A binder at this site had to handle mixed chemistry: acidic side chains, exposed backbone groups in need of hydrogen-bond partners, and a nonpolar patch on neighbouring strands. The target was an Htaa domain-containing protein from Actinomycetes, possibly a single domain of it, and the binder was a nanobody. All structures and statements about binding here came from computation rather than experiment.

Target sequence: MSRQPGALRWAVKQSFVRYVRVLAAGTCETSGGAELHPGEVIEFPLLAAARAGGRWELNFAGGVRFIAHHGALDVTLSGLRLDLGPDGGSISIAVGDNRLTIASLPPSEPEERDRSLRWQALLPSLTEAGVEVFGSVYAAGIELAPLDAAVPIDS

Starting nanobody: QVQLVESGGGLVQAGDSLRLSCAASGRPIFAFNMAWFRQAPGKEREFVAAIRGIDGSTYYADSVRGRFTISKDNAKNTVNLRMNSLKSEDTAIYYCAAASPGYNIRHIDEGIVSYWGQGTQVTVSS

The predicted pose of the binder on its target:
């Protein structure tokens, strides 16, 4: 079986996504190779992975845009980057040439499976900057949806 | 934890130009949609102009479009409002505001502003 492509699979915050799509008559639009799957899970293709000193930096392609309330709510997540290590990690997004850390991640180590390194069910915690990104309707420290990430190894 | 400090207000005559500046500290302005509001005596505070943090696009109230220009400098962490062709009806306290980036700049109102400056007075005499 050939190696699966690397990806991030993440529903962001399921209640938020469901609210936008169902209750607020809004849209969830993916771009740049990101795909929306059942269960409000968004798959972002792996763009690059780097390792140094037991830490991983994973960069993902594509983005997702949530629009609701006749355009008043307009949230974009793109240029997603995971920083992962045994002491903890983070999720950041691109803002022009800058980065904004929107959530922290727990300590983790990948499992080697199916010729890939895999991180499963990592629970993000919203940062203060992340609160602002989501329209200040959540408190810092709340749980976001768990995420899975995969990085292929050796061909 | 974000502080916004406006400067550059003053007394000018109709037709003059004036430049307001807003210095931000605590967090970078690229993390917000930055805006100017104003409040004339006896009126509610109203939107003037906004600049989107993520891409620098701008939006203006109809009353100021073509006369006012909002800009930002991420390196200095400042937001500016250049006001040309000032009219007596531009007399107000001008407030710098940092608003959630999760809202479209065409829909910024007081309810989505996270941080306010203390304001700077602009008085336009005829």
């Amino acid at each position: 079986m050939s190696r699966q492509p690397g990806a991030l699979r993440w529903a962001v915050k399921q209640s938020f996504v469901r609210y936008v799509r169902v209750l607020a008559a809004g849209t969830c639009e993916t771009s740049g190779g990101a795909e929306l799957h059942p269960g409000e899970v968004i798959e972002f293709p792996l763009l690059a992975a780097a390792r140094a000193g037991g830490r991983w930096e994973l960069n993902f392609a594509g983005g997702v845009r949530f629009i609701a309330h006749h355009g008043a709510l307009d949230v974009t997540l793109s240029g997603l980057r995971l920083d992962l290590g045994p002491d903890g990690g983070s999720i950041s997004i691109a803002v022009g040439d800058n980065r904004l850390t929107i959530a922290s991640l727990p300590p983790s180590e990948p499992e080697e499976r199916d010729r890939s390194l895999r991180w499963q069910a990592l629970l993000p915690s919203l940062t203060e900057a992340g609160v602002e990104v989501f329209g200040s309707v959540y408190a810092a420290g709340i749980e976001l949806a768990p995420l899975d990430a995969a990085v292929p190894i050796d061909s | 934890q974000v502080q916004l400090v406006e400067s550059g207000g003053g007394l000018v005559q109709a037709g003059d130009s004036l430049r307001l500046s807003c210095a931000a500290s605590g967090r970078p302005i690229f993390a917000f949609n930055m805006a100017w509001f104003r409040q004339a005596p006896g009126k509610e505070r109203e939107f003037v102009a906004a600049i989107r943090g993520i891409d620098g696009s701008t939006y203006y109230a109809d009353s100021v479009r073509g006369r006012f220009t909002i800009s930002k400098d991420n390196a200095k962490n400042t937001v500016n409002l250049r006001m040309n062709s000032l009219k007596s009806e531009d007399t107000a306290i001008y407030y710098c505001a940092a608003a959630s980036p999760g809202y479209n700049i065409r829909h910024i109102d007081e309810g989505i502003v996270s941080y306010w400056g203390q304001g700077t007075q602009v008085t336009v005499s005829s």

Residues were numbered sequentially along each chain, without an antibody numbering scheme. In the starting model, F30 in the nanobody's CDR1 and I54 in CDR2 rested against target V95, while CDR3 ran past target A72, L73, D74, E132, V133 and G135. Each round mutated the working design, meaning the best so far, and was compared with it.

Round 1 introduced F30R+G102D, and computed binding went down sharply. Binder F30 had lain against target V95 and N98, and G102 in CDR3 had shared a backbone hydrogen bond with target D74. The variant could not be placed with confidence. Losing an aromatic contact or bringing a carboxylate near D74 could each have hurt, but the pair did not separate them.

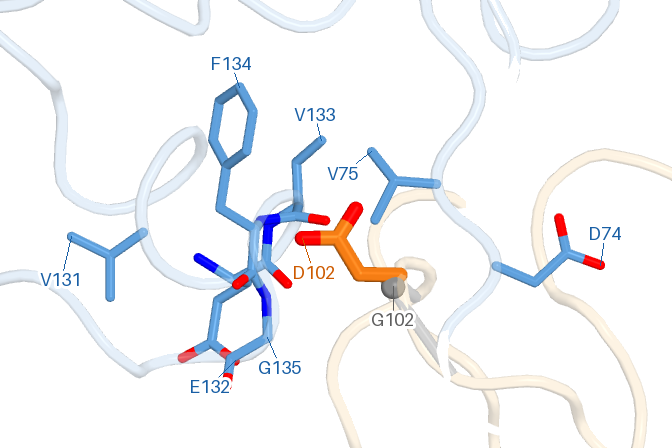
G102D, with the variant laid onto the earlier pose near target D74, E132 and V133; the old side chain is gray, the new one orange and the target's residues blue. In every panel, a dashed line is a polar contact in that particular model; the description keeps to bonds found in a majority of the models.

In round 2, F30A was predicted to be very damaging. With the CDR1 ring cut back to a methyl group, no reliable pose remained. This single mutation suggested that covering target V95 and N98 required a sizeable side chain.

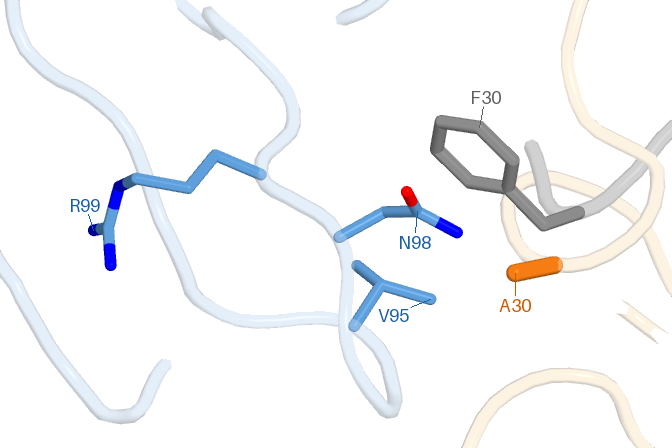
F30A beside target V95, N98 and R99.

Y103F, in round 3, came out far behind in the prediction. The CDR3 tyrosine had leaned on target L73 and G135, and the phenylalanine variant had no dependable pose. Only a hydroxyl had been removed, and it had made no apparent hydrogen bond to the target, so the contacts did not explain the loss.

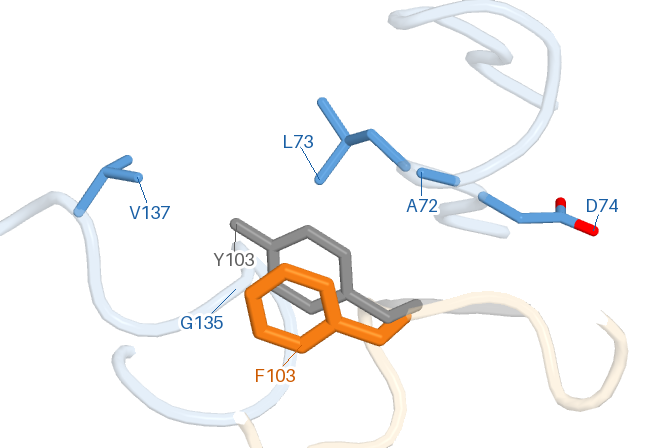
Y103F near target A72, L73, D74 and G135.

Round 4 tested P101E, which was predicted to diminish binding greatly. The CDR3 proline had sat against target E132 and V133, whereas the variant's placement was uncertain. Glutamate probably suffered from the like charge of E132, and it also removed a ring that restrains the loop's backbone. The starting nanobody remained the working design.

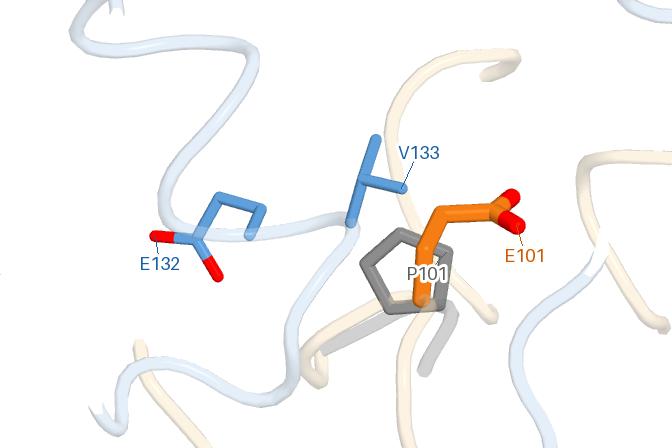
P101E next to target E132 and V133.

With S100T+Y103R in round 5, computed binding went up substantially. In CDR3, S100 had hydrogen-bonded to the backbone of target E132 and G135, while T100 simply rested against E132. R103 gave up the tyrosine's contact with target L73, stayed against G135 and hydrogen-bonded to its backbone.

Elsewhere, binder R52 in CDR2 gained a salt bridge to target D74 and a hydrogen bond to T76, while binder F32 and S114 lost their contacts with target E132. The benefit may have come from this wider rearrangement, and neither mutation could be credited alone. Both were carried into the working design.

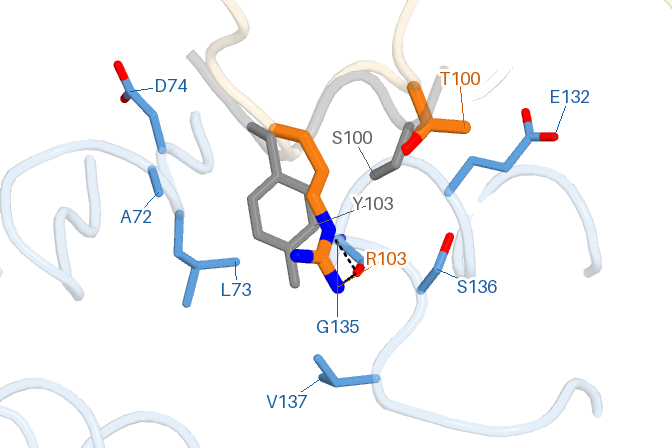
S100T+Y103R among target A72, L73, D74, E132 and G135.

Round 6 made R103I, which was predicted to boost binding. The arginine's hydrogen bond to target G135 disappeared, and isoleucine only grazed A72, D74 and G135, but neighbouring binder N104 now settled against target D74. The positive charge was thus dispensable in the model, and a shorter side chain may have let the loop seat better. The working design now carried T100 and I103.

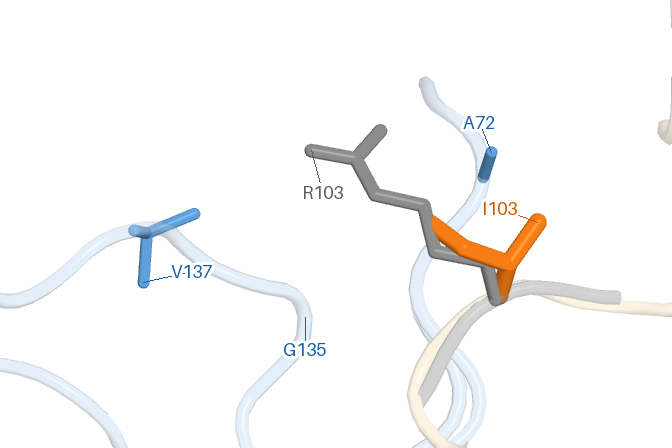
R103I near target A72, G135 and V137.

The round 7 pair, G53S+P101L, came out behind in the prediction. In CDR2, S53 added a faint contact with target G96 to the glycine's faint contact with V95. L101 stayed against target V133 and exchanged the proline's packing against E132 for a backbone hydrogen bond.

Binder I54 and N104 gained hydrogen bonds to target G96 and D74, respectively. However, binder F30 lost a contact it had by then with target R99, and R52 lost its bond to the target D74 backbone. The new bonds apparently did not make up for the losses, though blame could not be assigned to either mutation.

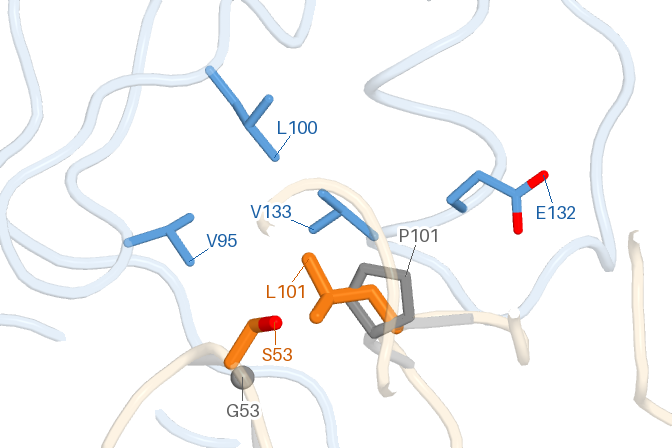
G53S+P101L with target V95, L100, E132 and V133.

Computed binding went down steeply with R27E in round 8. In the working design, this CDR1 arginine formed a salt bridge with target E132, while glutamate held no lasting contact. Binder N104 and H107 picked up contacts around target H70, G71 and D74 without rescuing the result. Replacing an attractive charge pair with a repulsive one was the likely cause.

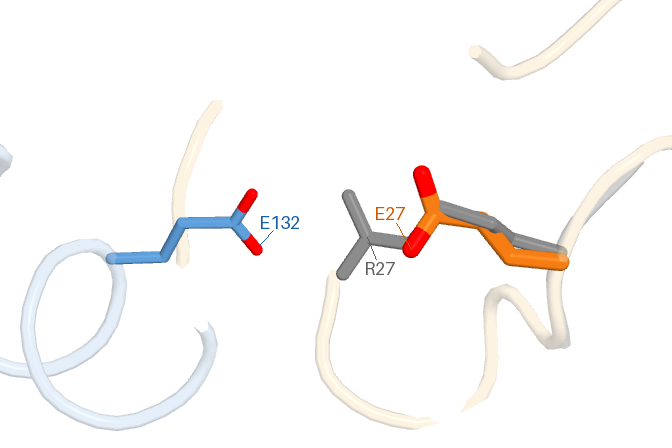
R27E and target E132.

Round 9 brought I54T, predicted to be highly damaging. The CDR2 isoleucine had spanned target T76 and V95, but the smaller, more polar threonine merely brushed V95 and G96. Binder N104 again gained contacts, with target G71 and D74. The result suggested that nonpolar bulk on these strands mattered more than added polar contacts in CDR3.

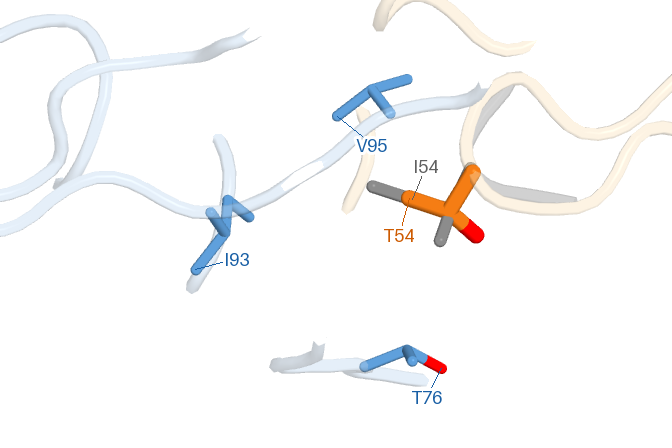
I54T beside target T76, I93 and V95.

The same substitution in CDR3, I103T, was predicted to be tolerated in round 10. Threonine kept light contact with target A72 and D74 but not G135, and binder F30 slipped off target R99. Unlike I54, this isoleucine had little packing to lose, which plausibly explained the indifference. With no gain, I103 stayed.

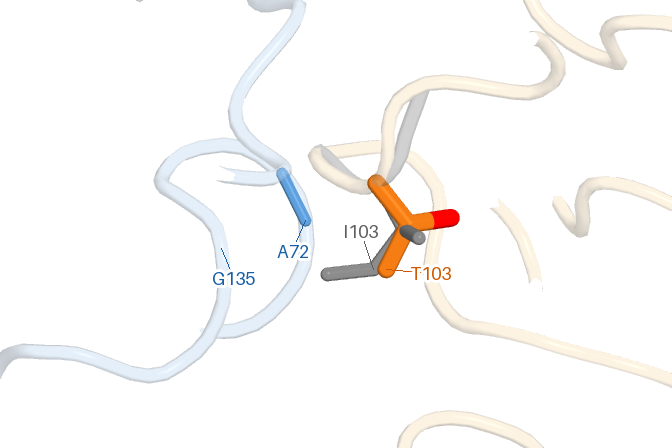
I103T near target A72 and G135.

In round 11, G53A+G102R was predicted to diminish binding severely. Binder G53 had only skimmed target V95, but G102 now made backbone hydrogen bonds with both target D74 and E132. No trustworthy pose emerged. Arginine might seem to suit those acidic neighbours, yet such close backbone pairing may have left no room for it. A contribution from G53A could not be excluded.

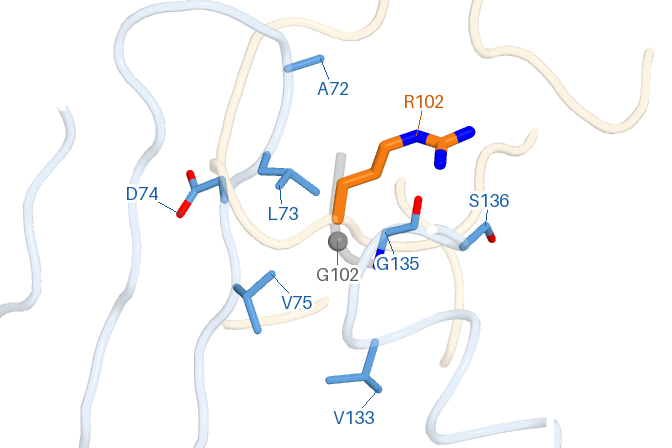
G102R, with the variant laid onto the earlier pose among target L73, D74, V75, V133 and G135.

Round 12 combined G53S+T100S, and computed binding stayed about level. Binder S53 lightly touched target V95 and G96, while S100 kept the threonine's contact with E132 and added a hydrogen bond to S136. Unless the two effects cancelled, either small hydroxyl residue served at position 100. The result also pointed toward P101L as the costly mutation in round 7. Neither change was kept.

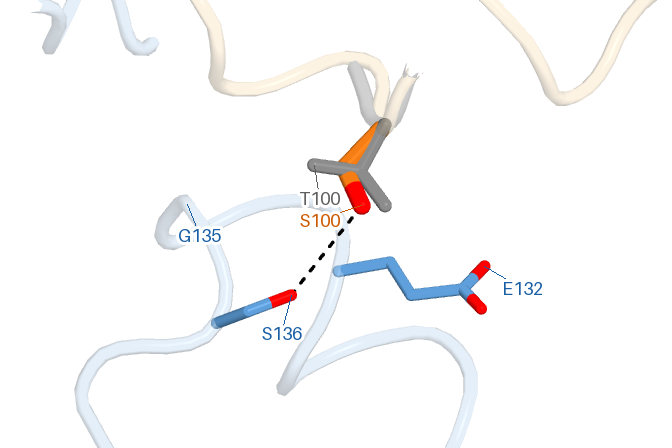
T100S near target E132, G135 and S136.

R27S+F30D, tried in round 13, came out far behind in the prediction. These CDR1 mutations removed the arginine that paired with target E132 and the ring that by now covered target V95, N98, R99 and L100. The variant's position could not be modelled reliably. The loss agreed with the single mutations at both positions, although the share of each was unknown.

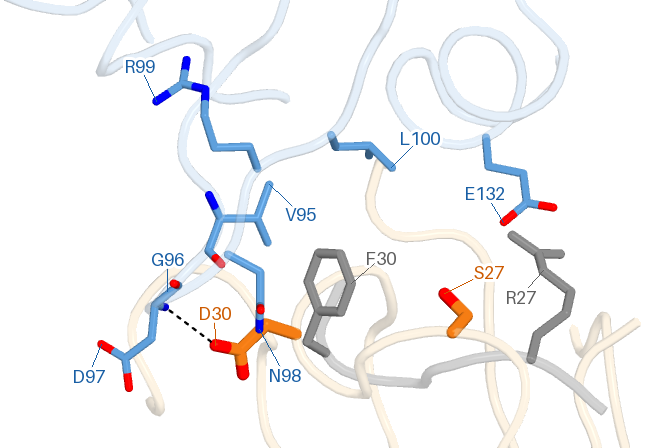
R27S+F30D with target V95, N98, R99, L100 and E132.

For A31L in round 14, computed binding went down a long way. The CDR1 alanine had made only glancing contact with target V95 and L100, and leucine left no convincing pose. Although a nonpolar side chain suited these neighbours chemically, the gap was perhaps too narrow for a larger one.

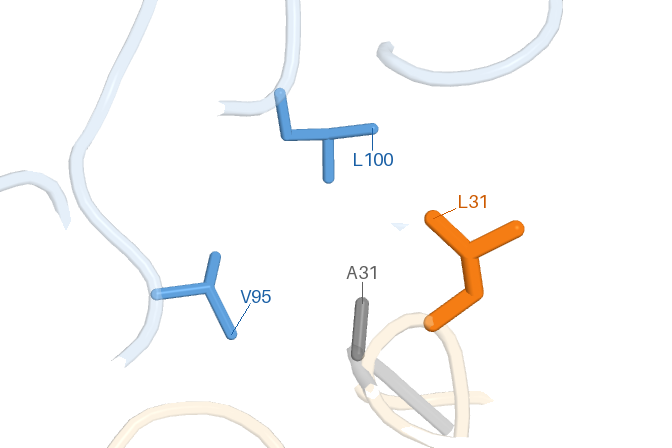
A31L beside target V95 and L100.

Round 15 introduced E110P, which was predicted to be neutral. Neither residue at this CDR3 position touched the target consistently, which probably explained why losing a charge and restraining the backbone mattered so little. E110 was retained.

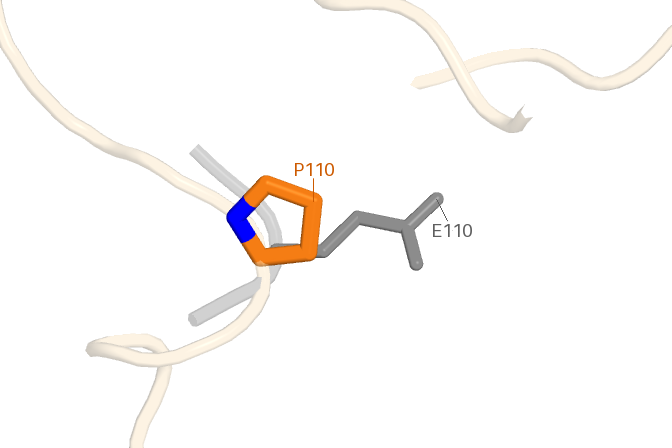
E110P, with no target residue close enough to be drawn.

In round 16, G102M was predicted to be strongly damaging. The glycine had paired with the backbone of target D74 and E132, and the methionine variant could not be positioned with any certainty. Here position 102 changed alone, and to an uncharged residue, so lack of room or a need for glycine's backbone flexibility was the simplest inference. That also fitted the aspartate and arginine variants.

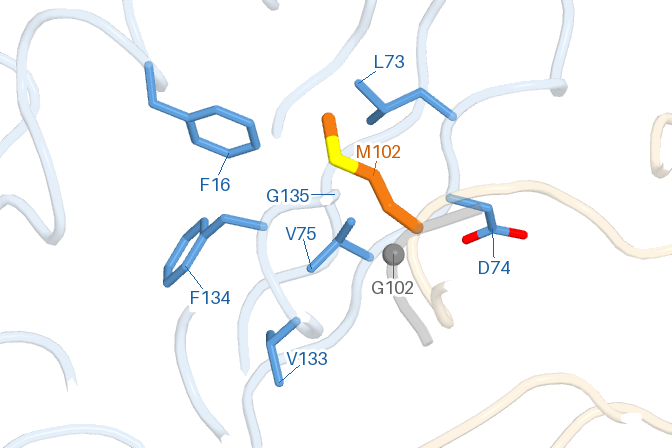
G102M among target F16, L73, D74, V75, V133 and F134.

The best design overall was the one from round 6, which differed from the start by S100T+Y103I. It came out far ahead of the starting nanobody in the prediction, with moderate confidence in its modelled interface.

Final nanobody: QVQLVESGGGLVQAGDSLRLSCAASGRPIFAFNMAWFRQAPGKEREFVAAIRGIDGSTYYADSVRGRFTISKDNAKNTVNLRMNSLKSEDTAIYYCAAATPGINIRHIDEGIVSYWGQGTQVTVSS

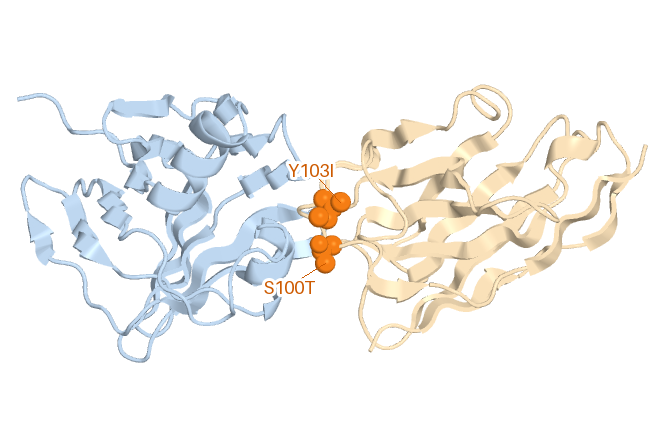
The whole final complex, with the target pale blue, the binder pale orange and the side chains that differ from the start as orange spheres.

The predictions favored a binder that covered the target's nonpolar patch around V95 with aromatic F30 and aliphatic I54, and met its acidic residues with arginines: R27 at target E132 and R52 at target D74. R52 was never mutated and lay near the like charge of target R65, so its value rested on modelled contacts alone. In CDR3, they favored P101 against target E132 and V133, and G102 for backbone pairing with target D74 and E132. Binder N104, also never mutated, continued that pairing to target A72.

There was more latitude at binder position 103, where isoleucine or threonine did best, at position 100, where threonine or serine appeared to serve, and at position 110, away from the target. The changes to avoid, by these predictions, were smaller or polar residues at binder positions 30 and 54, acidic residues facing target E132 from positions 27 or 101, added bulk at position 31, and a side chain at position 102.